Student: The target is the transcriptional regulatory protein KdpE, with the sequence: MGDTAAPFALGDLVIDYAQRRVEIADQPVHLTPIEYEMLRVLSLNGGRPLTHEQLLRRVWRVTHSGDPQVVRTHMRRLRRKLGDDADSPRYIFTEPRVGYRMPEAEVVD

The starting nanobody, numbered sequentially along its chain, is: QVQLVESGGGLVQAGGSLRLSCAASGSISSIDSMGWYRQAPGKQRDFLAVIDSDGDADYADSVKGRFTISRDNAKNTAYLQMNSLKVEDTAVYYCAAAVDLGGISTYWGQGTQVTVSS

Structure prediction before any mutation:
């Protein structure tokens, strides 16, 4: 169902869900399957924080026994590939003791 | 159906070196990434290093310059070369692998003890 959603746009970031393509400033970004799925889940839930447990369930398909450090490891890799900075984020914000959030997509005229 | 086995831990004097290995076996079609973590008594498990299938590596700031991760894709094995070891590096060291088995799953080893004496 995410593959039929309209493209996501936020600043320089564009996600084409139909083609599973990601661009920063019109340049393709190569993401692993985990990194792409994490970005897809966050972006489709823009404006809403997702907990480590929610990301484990949705991305890694584990029930309740997954190690939240797995999420942190892959989030750091995803941020690096997007050119994002955890201390001064543009795309992915850390919500302390909750999880991670992306802003809502920008309105495209 | 995937097992990770760490080896190479032990006792070493401060300033010394150790090389850890993590071999993955079982039903493996591809490994997306492999990583190393550690946990000291009473502390959370800390990230150390990760390496993807293309050989791109990332490190925690606390070990950058001292630790080097590498992998041998043909053997499904990751290595952690640990140099200039400090007493603070004493911990149980864990390997993790993200494996694609019709969905991405993360597997953990049982850990290997590293003890650094002064």
């Amino acid at each position: 169902m995410g593959d039929t959603a309209a493209p996501f746009a936020l600043g320089d970031l564009v996600i084409d869900y139909a083609q599973r393509r990601v661009e920063i400033a019109d340049q393709p970004v190569h993401l692993t399957p985990i990194e792409y799925e994490m970005l897809r889940v966050l972006s489709l839930n823009g404006g809403r924080p997702l907990t480590h447990e929610q990301l484990l369930r949705r991305v890694w398909r584990v029930t309740h026994s997954g190690d939240p450090q797995v999420v942190r490891t892959h989030m750091r890799r995803l941020r690096r590939k997007l050119g994002d900075d955890a201390d001064s984020p543009r795309y992915i914000f850390t919500e302390p003791r909750v999880g991670y959030r992306m802003p809502e997509a920008e309105v495209v005229d | 159906q995937v097992q990770l086995v760490e080896s190479g831990g032990g006792l070493v004097q401060a300033g010394g070196s150790l090389r850890l290995s993590c071999a993955a076996s079982g039903s493996i079609s591809s490994i997306d990434s492999m990583g190393w973590y550690r946990q000291a008594p009473g502390k959370q498990r800390d990230f150390l290093a990760v390496i993807d299938s293309d050989g791109d590596a990332d490190y925690a700031d606390s070990v950058k310059g001292r630790f080097t991760i590498s992998r041998d894709n043909a053997k499904n094995t990751a290595y952690l070369q640990m140099n200039s070891l400090k007493v603070e590096d004493t911990a149980v060291y864990y390997c993790a692998a993200a494996v694609d088995l019709g969905g991405i799953s993360t597997y953990w080893g049982q850990g290997t003890q590293v003890t650094v004496s002064s």

Tutor: Every structure and every effect on binding discussed here is a computed prediction rather than a measurement.

Student: What does S33->F in the binder's CDR1 do?

Tutor: Predicted affinity falls. Neither the starting design nor this variant is placed reliably on the target, so contacts cannot explain why the bulky ring fares worse than serine. The start remains the baseline.

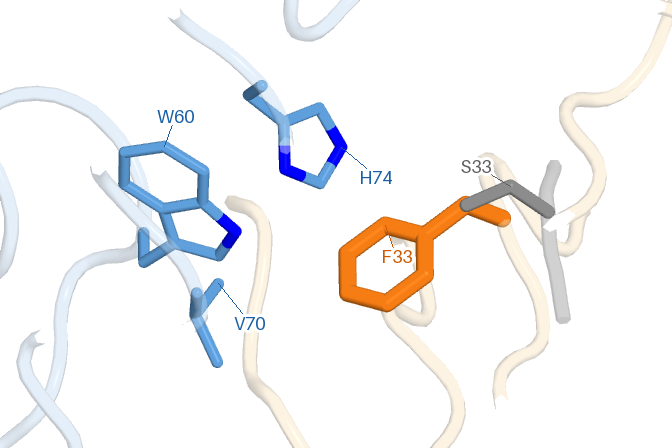
S33->F near target W60, V70 and H74, with the old side chain gray, the new one orange and target residues blue. The close-ups each come from a single predicted structure, whose polar contacts are dashed; the text counts only contacts that most of the models share.

Student: What about D32->E in CDR1 with D58->W in CDR2?

Tutor: The pair lowers predicted affinity. One acid gets longer and another becomes a large aromatic, but the binding mode stays uncertain and neither substitution can be singled out.

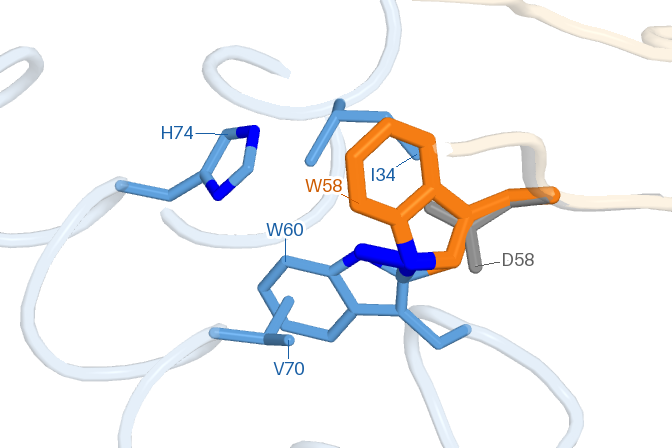
D58->W, with the old binder laid onto the new pose, near target I34, W60, V70 and H74.

Student: And D52->Y in CDR2 with I104->V in CDR3?

Tutor: Again predicted affinity falls. Trading an acid for a ring and shortening a hydrophobic side chain still yields no trustworthy interface to interpret.

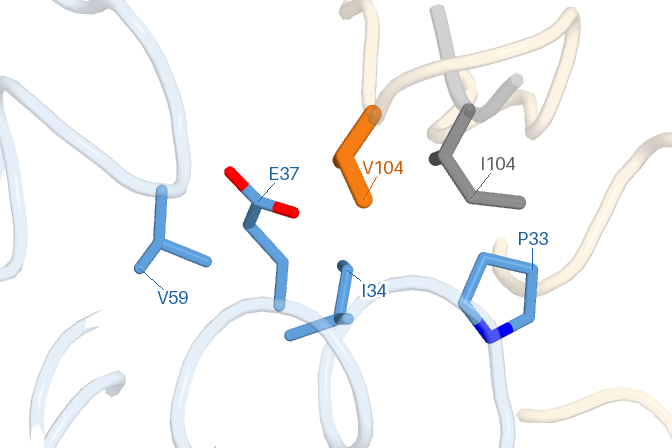
I104->V, with the old binder laid onto the new pose, near target P33, I34, E37 and V59.

Student: The next trial combines A98->N and T106->Y, both in CDR3.

Tutor: Predicted affinity rises sharply, and this becomes the baseline. A well-defined pose appears. Binder N98 rests against target I34 and hydrogen bonds to target W60 and H74. Binder Y106 lies against target W60, V62 and V70 and hydrogen bonds to the backbone of D67. An amide offers polar bonds that alanine's side chain cannot, and tyrosine covers more hydrophobic surface than threonine. Both plausibly help, but they arrive together, so neither gets sole credit.

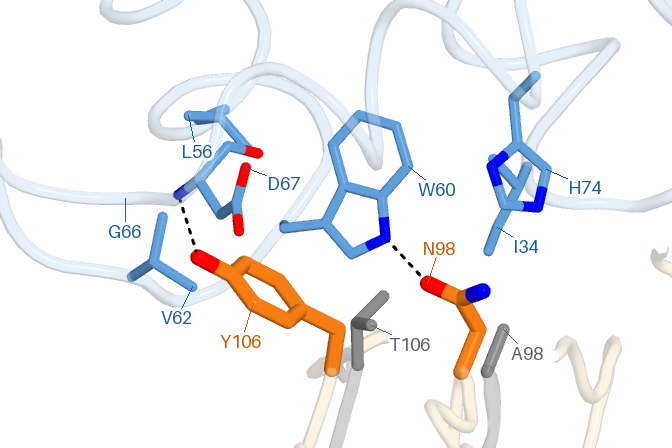
T106->Y and A98->N among target I34, W60, V62, D67 and H74.

Student: What happens with I104->H and Y106->R?

Tutor: There is a large fall in predicted affinity, and the pose becomes unreliable. In the baseline, binder I104 touches target I34 and makes a backbone hydrogen bond with target R61. Both replaced residues cover hydrophobic surface, which more polar side chains may suit poorly, though their effects cannot be separated.

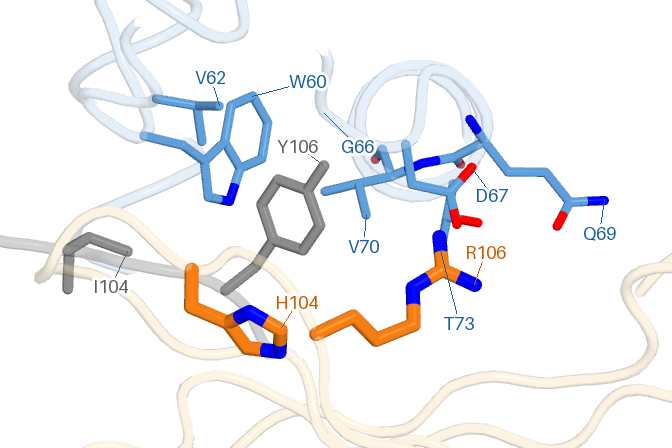
Y106->R and I104->H near target W60, V62, D67 and V70.

Student: How do D52->E and D56->N fare in CDR2?

Tutor: Predicted affinity goes down. Binder E52 keeps the aspartate's salt bridges to target R77 and K81, and also its proximity to the like-charged target E35. Binder D56 forms salt bridges with target R77, R80 and K81, whereas neutral N56 only hydrogen bonds to the arginines. Binder D58 gains a bridge to target R76, but binder D32 and D54 lose contacts. Removing charge beside such a basic patch is a plausible cause.

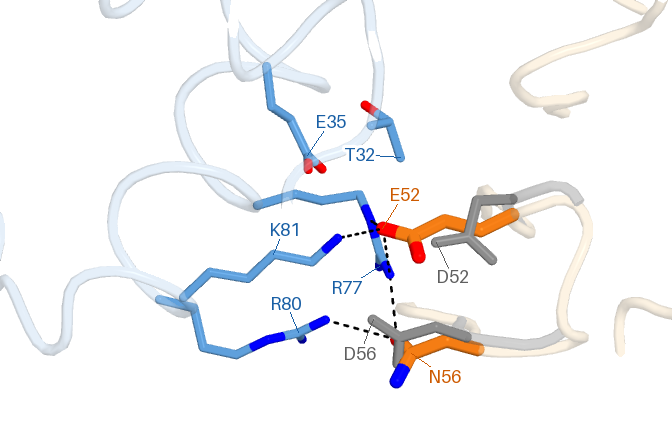
D52->E and D56->N near target E35, R77, R80 and K81.

Student: Take D32->L together with Y106->F.

Tutor: This trial brings a steep fall in predicted affinity. Binder L32 touches target P33 and I34 but cannot make the aspartate's hydrogen bonds to target T32 and the I34 backbone. Binder F106, lacking the hydroxyl, loses the bond to target D67 and retains only its contact with V70. Binder S33 also lets go of target H74. Lost polar anchoring at either substituted site could be responsible.

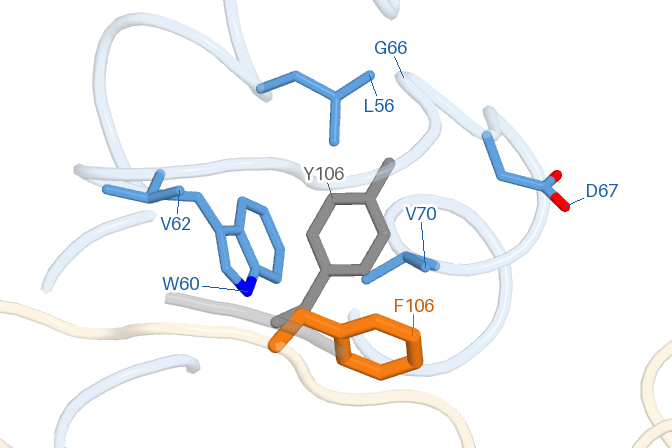
Y106->F near target W60, V62, D67 and V70.

Student: What does D56->E do alone?

Tutor: Predicted affinity falls a long way, and no dependable pose remains. The charge is unchanged, so the extra methylene presumably misplaces the carboxylate among target R77, R80 and K81.

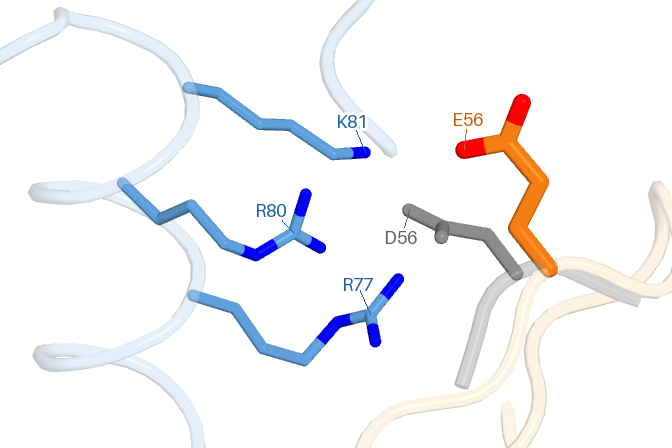
D56->E beside target R77, R80 and K81.

Student: And D56->N alone?

Tutor: It too causes a large fall in predicted affinity. Asparagine is about the size of aspartate, yet it only grazes target R77 and the salt bridges are gone. Binder D52 also loses its bridge to target K81, and CDR1 loses hydrogen bonds. Position 56 seems to need both the charge and the short reach. The contacts don't settle why the fall is milder when D52->E accompanies it.

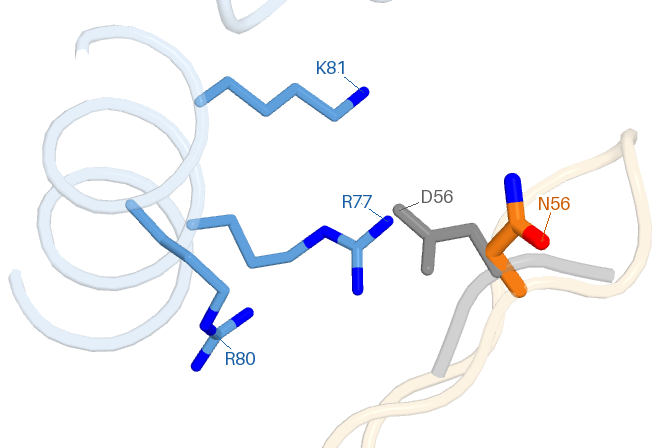
D56->N beside target R77, R80 and K81.

Student: What comes of D52->G?

Tutor: Predicted affinity is about level, and the baseline stays. Glycine gives up the salt bridges to target R77 and K81, but binder D54 now pairs with both, leaving target H30. That handover may cover the loss, as may removing an acid near target E35, even though binder D56 loses its bridge to target R77.

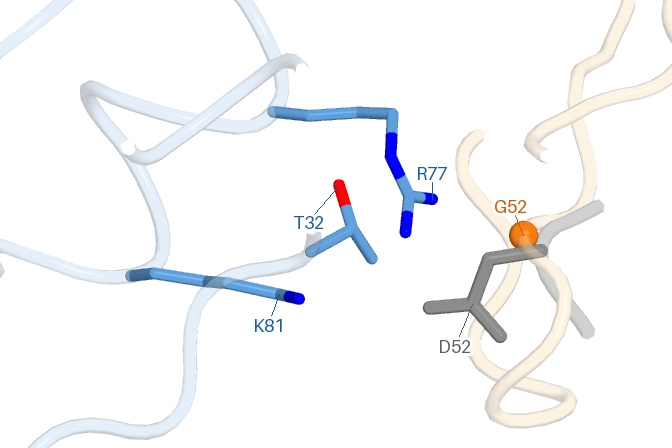
D52->G near target T32, R77 and K81.

Student: How about S33->T in CDR1?

Tutor: Predicted affinity rises, making this the new baseline. Threonine keeps serine's hydrogen bond to target H74, while binder D54 loses its bond to target H30. The added methyl might steady the loop, but the contacts show no clear reason for the gain.

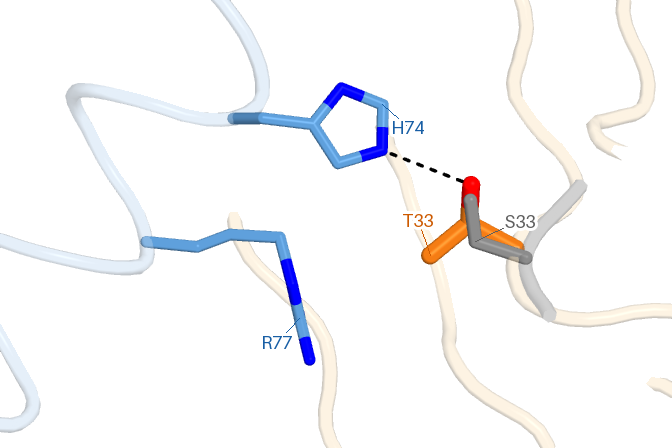
S33->T near target H74 and R77.

Student: Next is V50->W in CDR2 with Y106->H.

Tutor: Predicted affinity falls heavily, and the binder's placement becomes uncertain. Binder V50 sits against target T73 and R77, where tryptophan may be too bulky. Histidine at 106 may also fail to reproduce tyrosine's packing and its bond to target D67. Either could be the cause.

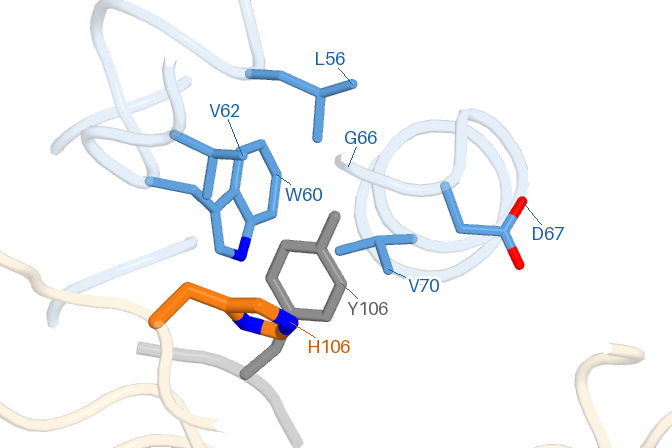
Y106->H near target W60, V62, D67 and V70.

Student: What about D32->Q with Y107->F in CDR3?

Tutor: These raise predicted affinity, and both join the baseline. Binder D32 by now only touches target I34, whereas the longer, neutral Q32 reaches P33 as well. Binder Y106 adds packing against target D67. Position 107 has no consistent target contact with either ring. The wider contact at 32 is a tempting explanation, but an indirect effect of F107 remains possible.

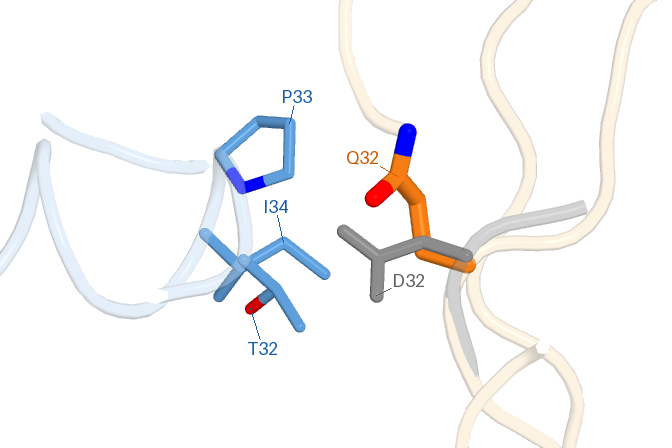
D32->Q beside target T32, P33 and I34.

Student: And D54->L with D56->S in CDR2?

Tutor: The result is a large fall in predicted affinity, with no reliable pose. Binder D54 only brushes target H30, while binder D56 forms salt bridges with target R80 and K81. Losing those bridges fits the other trials at 56, although leucine may contribute.

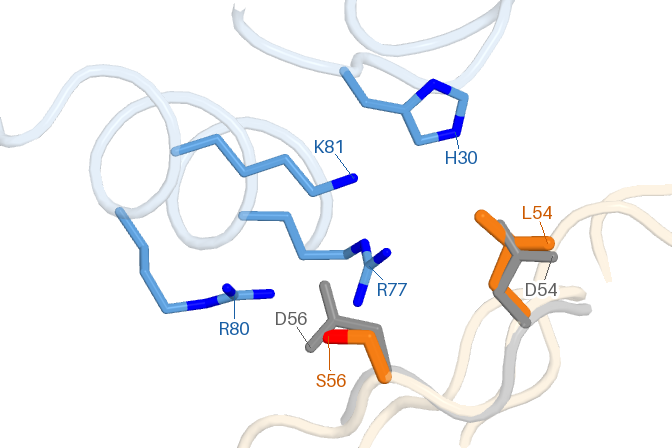
D56->S and D54->L, with the variant laid onto the earlier pose, near target H30, R77, R80 and K81.

Student: What does D58->E do in the same loop?

Tutor: It lowers predicted affinity. Binder D58 pairs with target R77 and R80. Glutamate keeps R80 but swaps the R77 bridge for one to R76, and lies against all of these arginines. Broader contact brings no benefit here, perhaps because the shorter acid is better placed for R77.

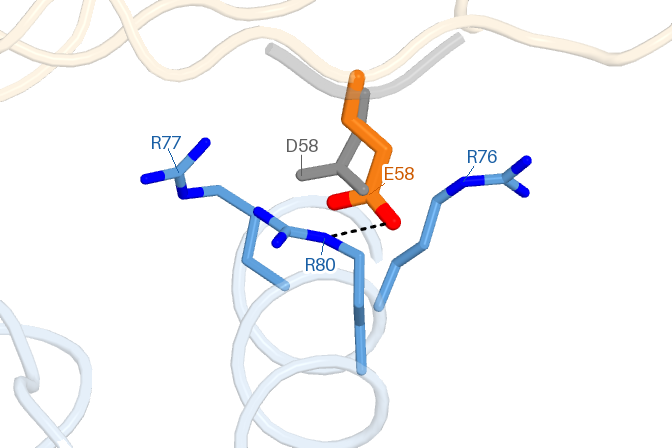
D58->E among target R76, R77 and R80.

Student: Back in CDR3, how does Y106->N fare?

Tutor: Predicted affinity is essentially unchanged, so the baseline keeps tyrosine. Binder N106 leaves target W60 and D67, but touches target T63 and V70 and forms backbone hydrogen bonds with V62 and H64. Binder D56 and D58 also add contacts with target R77. This alternative arrangement apparently makes up for the ring, so an aromatic is not obligatory.

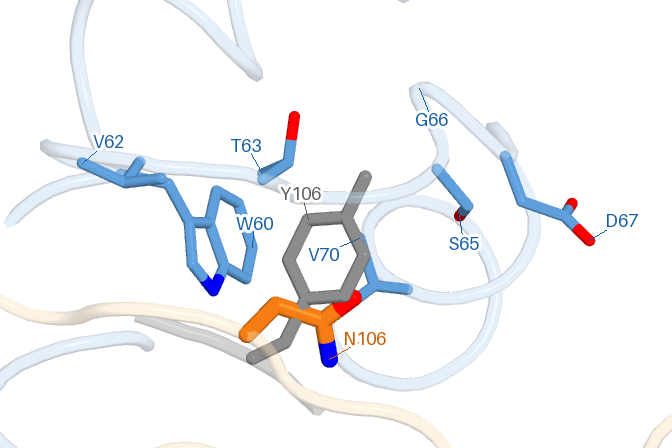
Y106->N near target W60, V62, T63, D67 and V70.

Student: And Y106->D?

Tutor: Predicted affinity falls sharply. Binder D106 hydrogen bonds along the target loop from V62 to S65, but loses the packing on target W60, D67 and V70. Binder Q32 also leaves target I34, and framework F47 leaves target R76. Since similarly sized asparagine is tolerated, the charge is the likely problem, perhaps because it is costly to bury or lies near target D67.

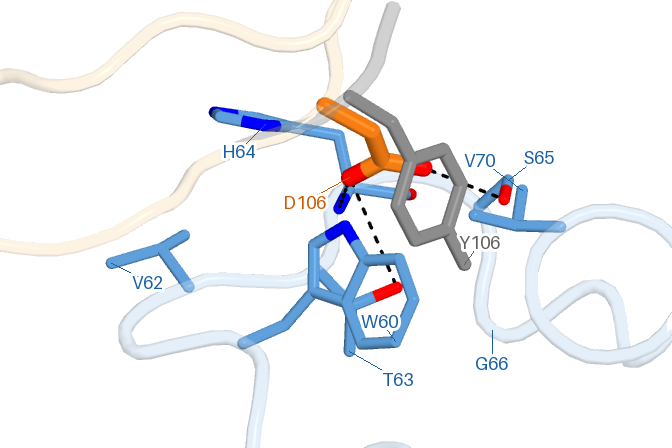
Y106->D near target V62, T63, H64, S65 and V70.

Student: What does D52->G do on the present baseline?

Tutor: This time predicted affinity falls. Binder D52's salt bridges to target R77 and K81 vanish again, and glycine makes only marginal contact with R77. No takeover by binder D54 appears, which may explain the difference. A substitution tolerated in one background can be costly in another.

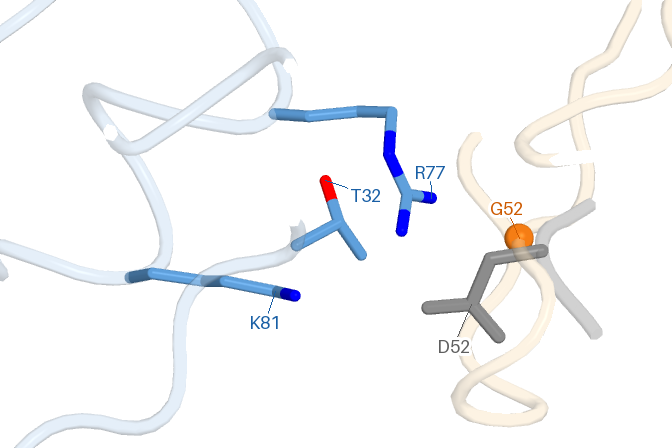
D52->G near target T32, R77 and K81.

Student: Which design is best overall?

Tutor: The one carrying D32->Q, S33->T, A98->N, T106->Y and Y107->F. Its predicted affinity is far above the start's, and its interface is modelled with confidence. Its sequence is: QVQLVESGGGLVQAGGSLRLSCAASGSISSIQTMGWYRQAPGKQRDFLAVIDSDGDADYADSVKGRFTISRDNAKNTAYLQMNSLKVEDTAVYYCAANVDLGGISYFWGQGTQVTVSS

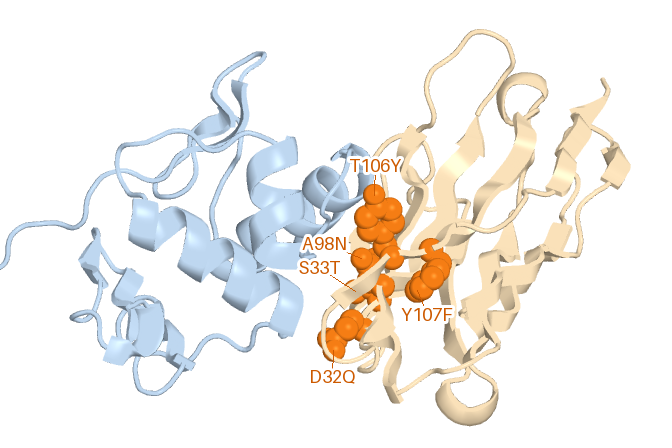
The whole final complex, with the target pale blue, the binder pale orange and side chains that differ from the start as orange spheres.

Student: So what does this target want from a binder?

Tutor: The predictions favor short acids in CDR2 facing the basic helix bearing target R77, R80 and K81. Binder D56 looks especially demanding, D58 is preferred to glutamate, and D52 is worth keeping.

Against target I34, W60 and V70, they favor a mix of packing and hydrogen bonding from binder N98, I104 and Y106, with asparagine a comparable option at 106. In CDR1, they favor T33 bonding to target H74, and Q32, tested only alongside F107, against target P33 and I34.

Binder V50 and framework Y37 and F47 cover the target surface around T73, while framework R45 and W108 engage target D67. Those framework positions are untested.

The predictions argue against lengthening or neutralizing binder D56, lengthening D58 and placing aspartate at 106. Bulk at 50, histidine at 104, and arginine, histidine or phenylalanine at 106 also warrant caution, though each fares badly only as part of a pair.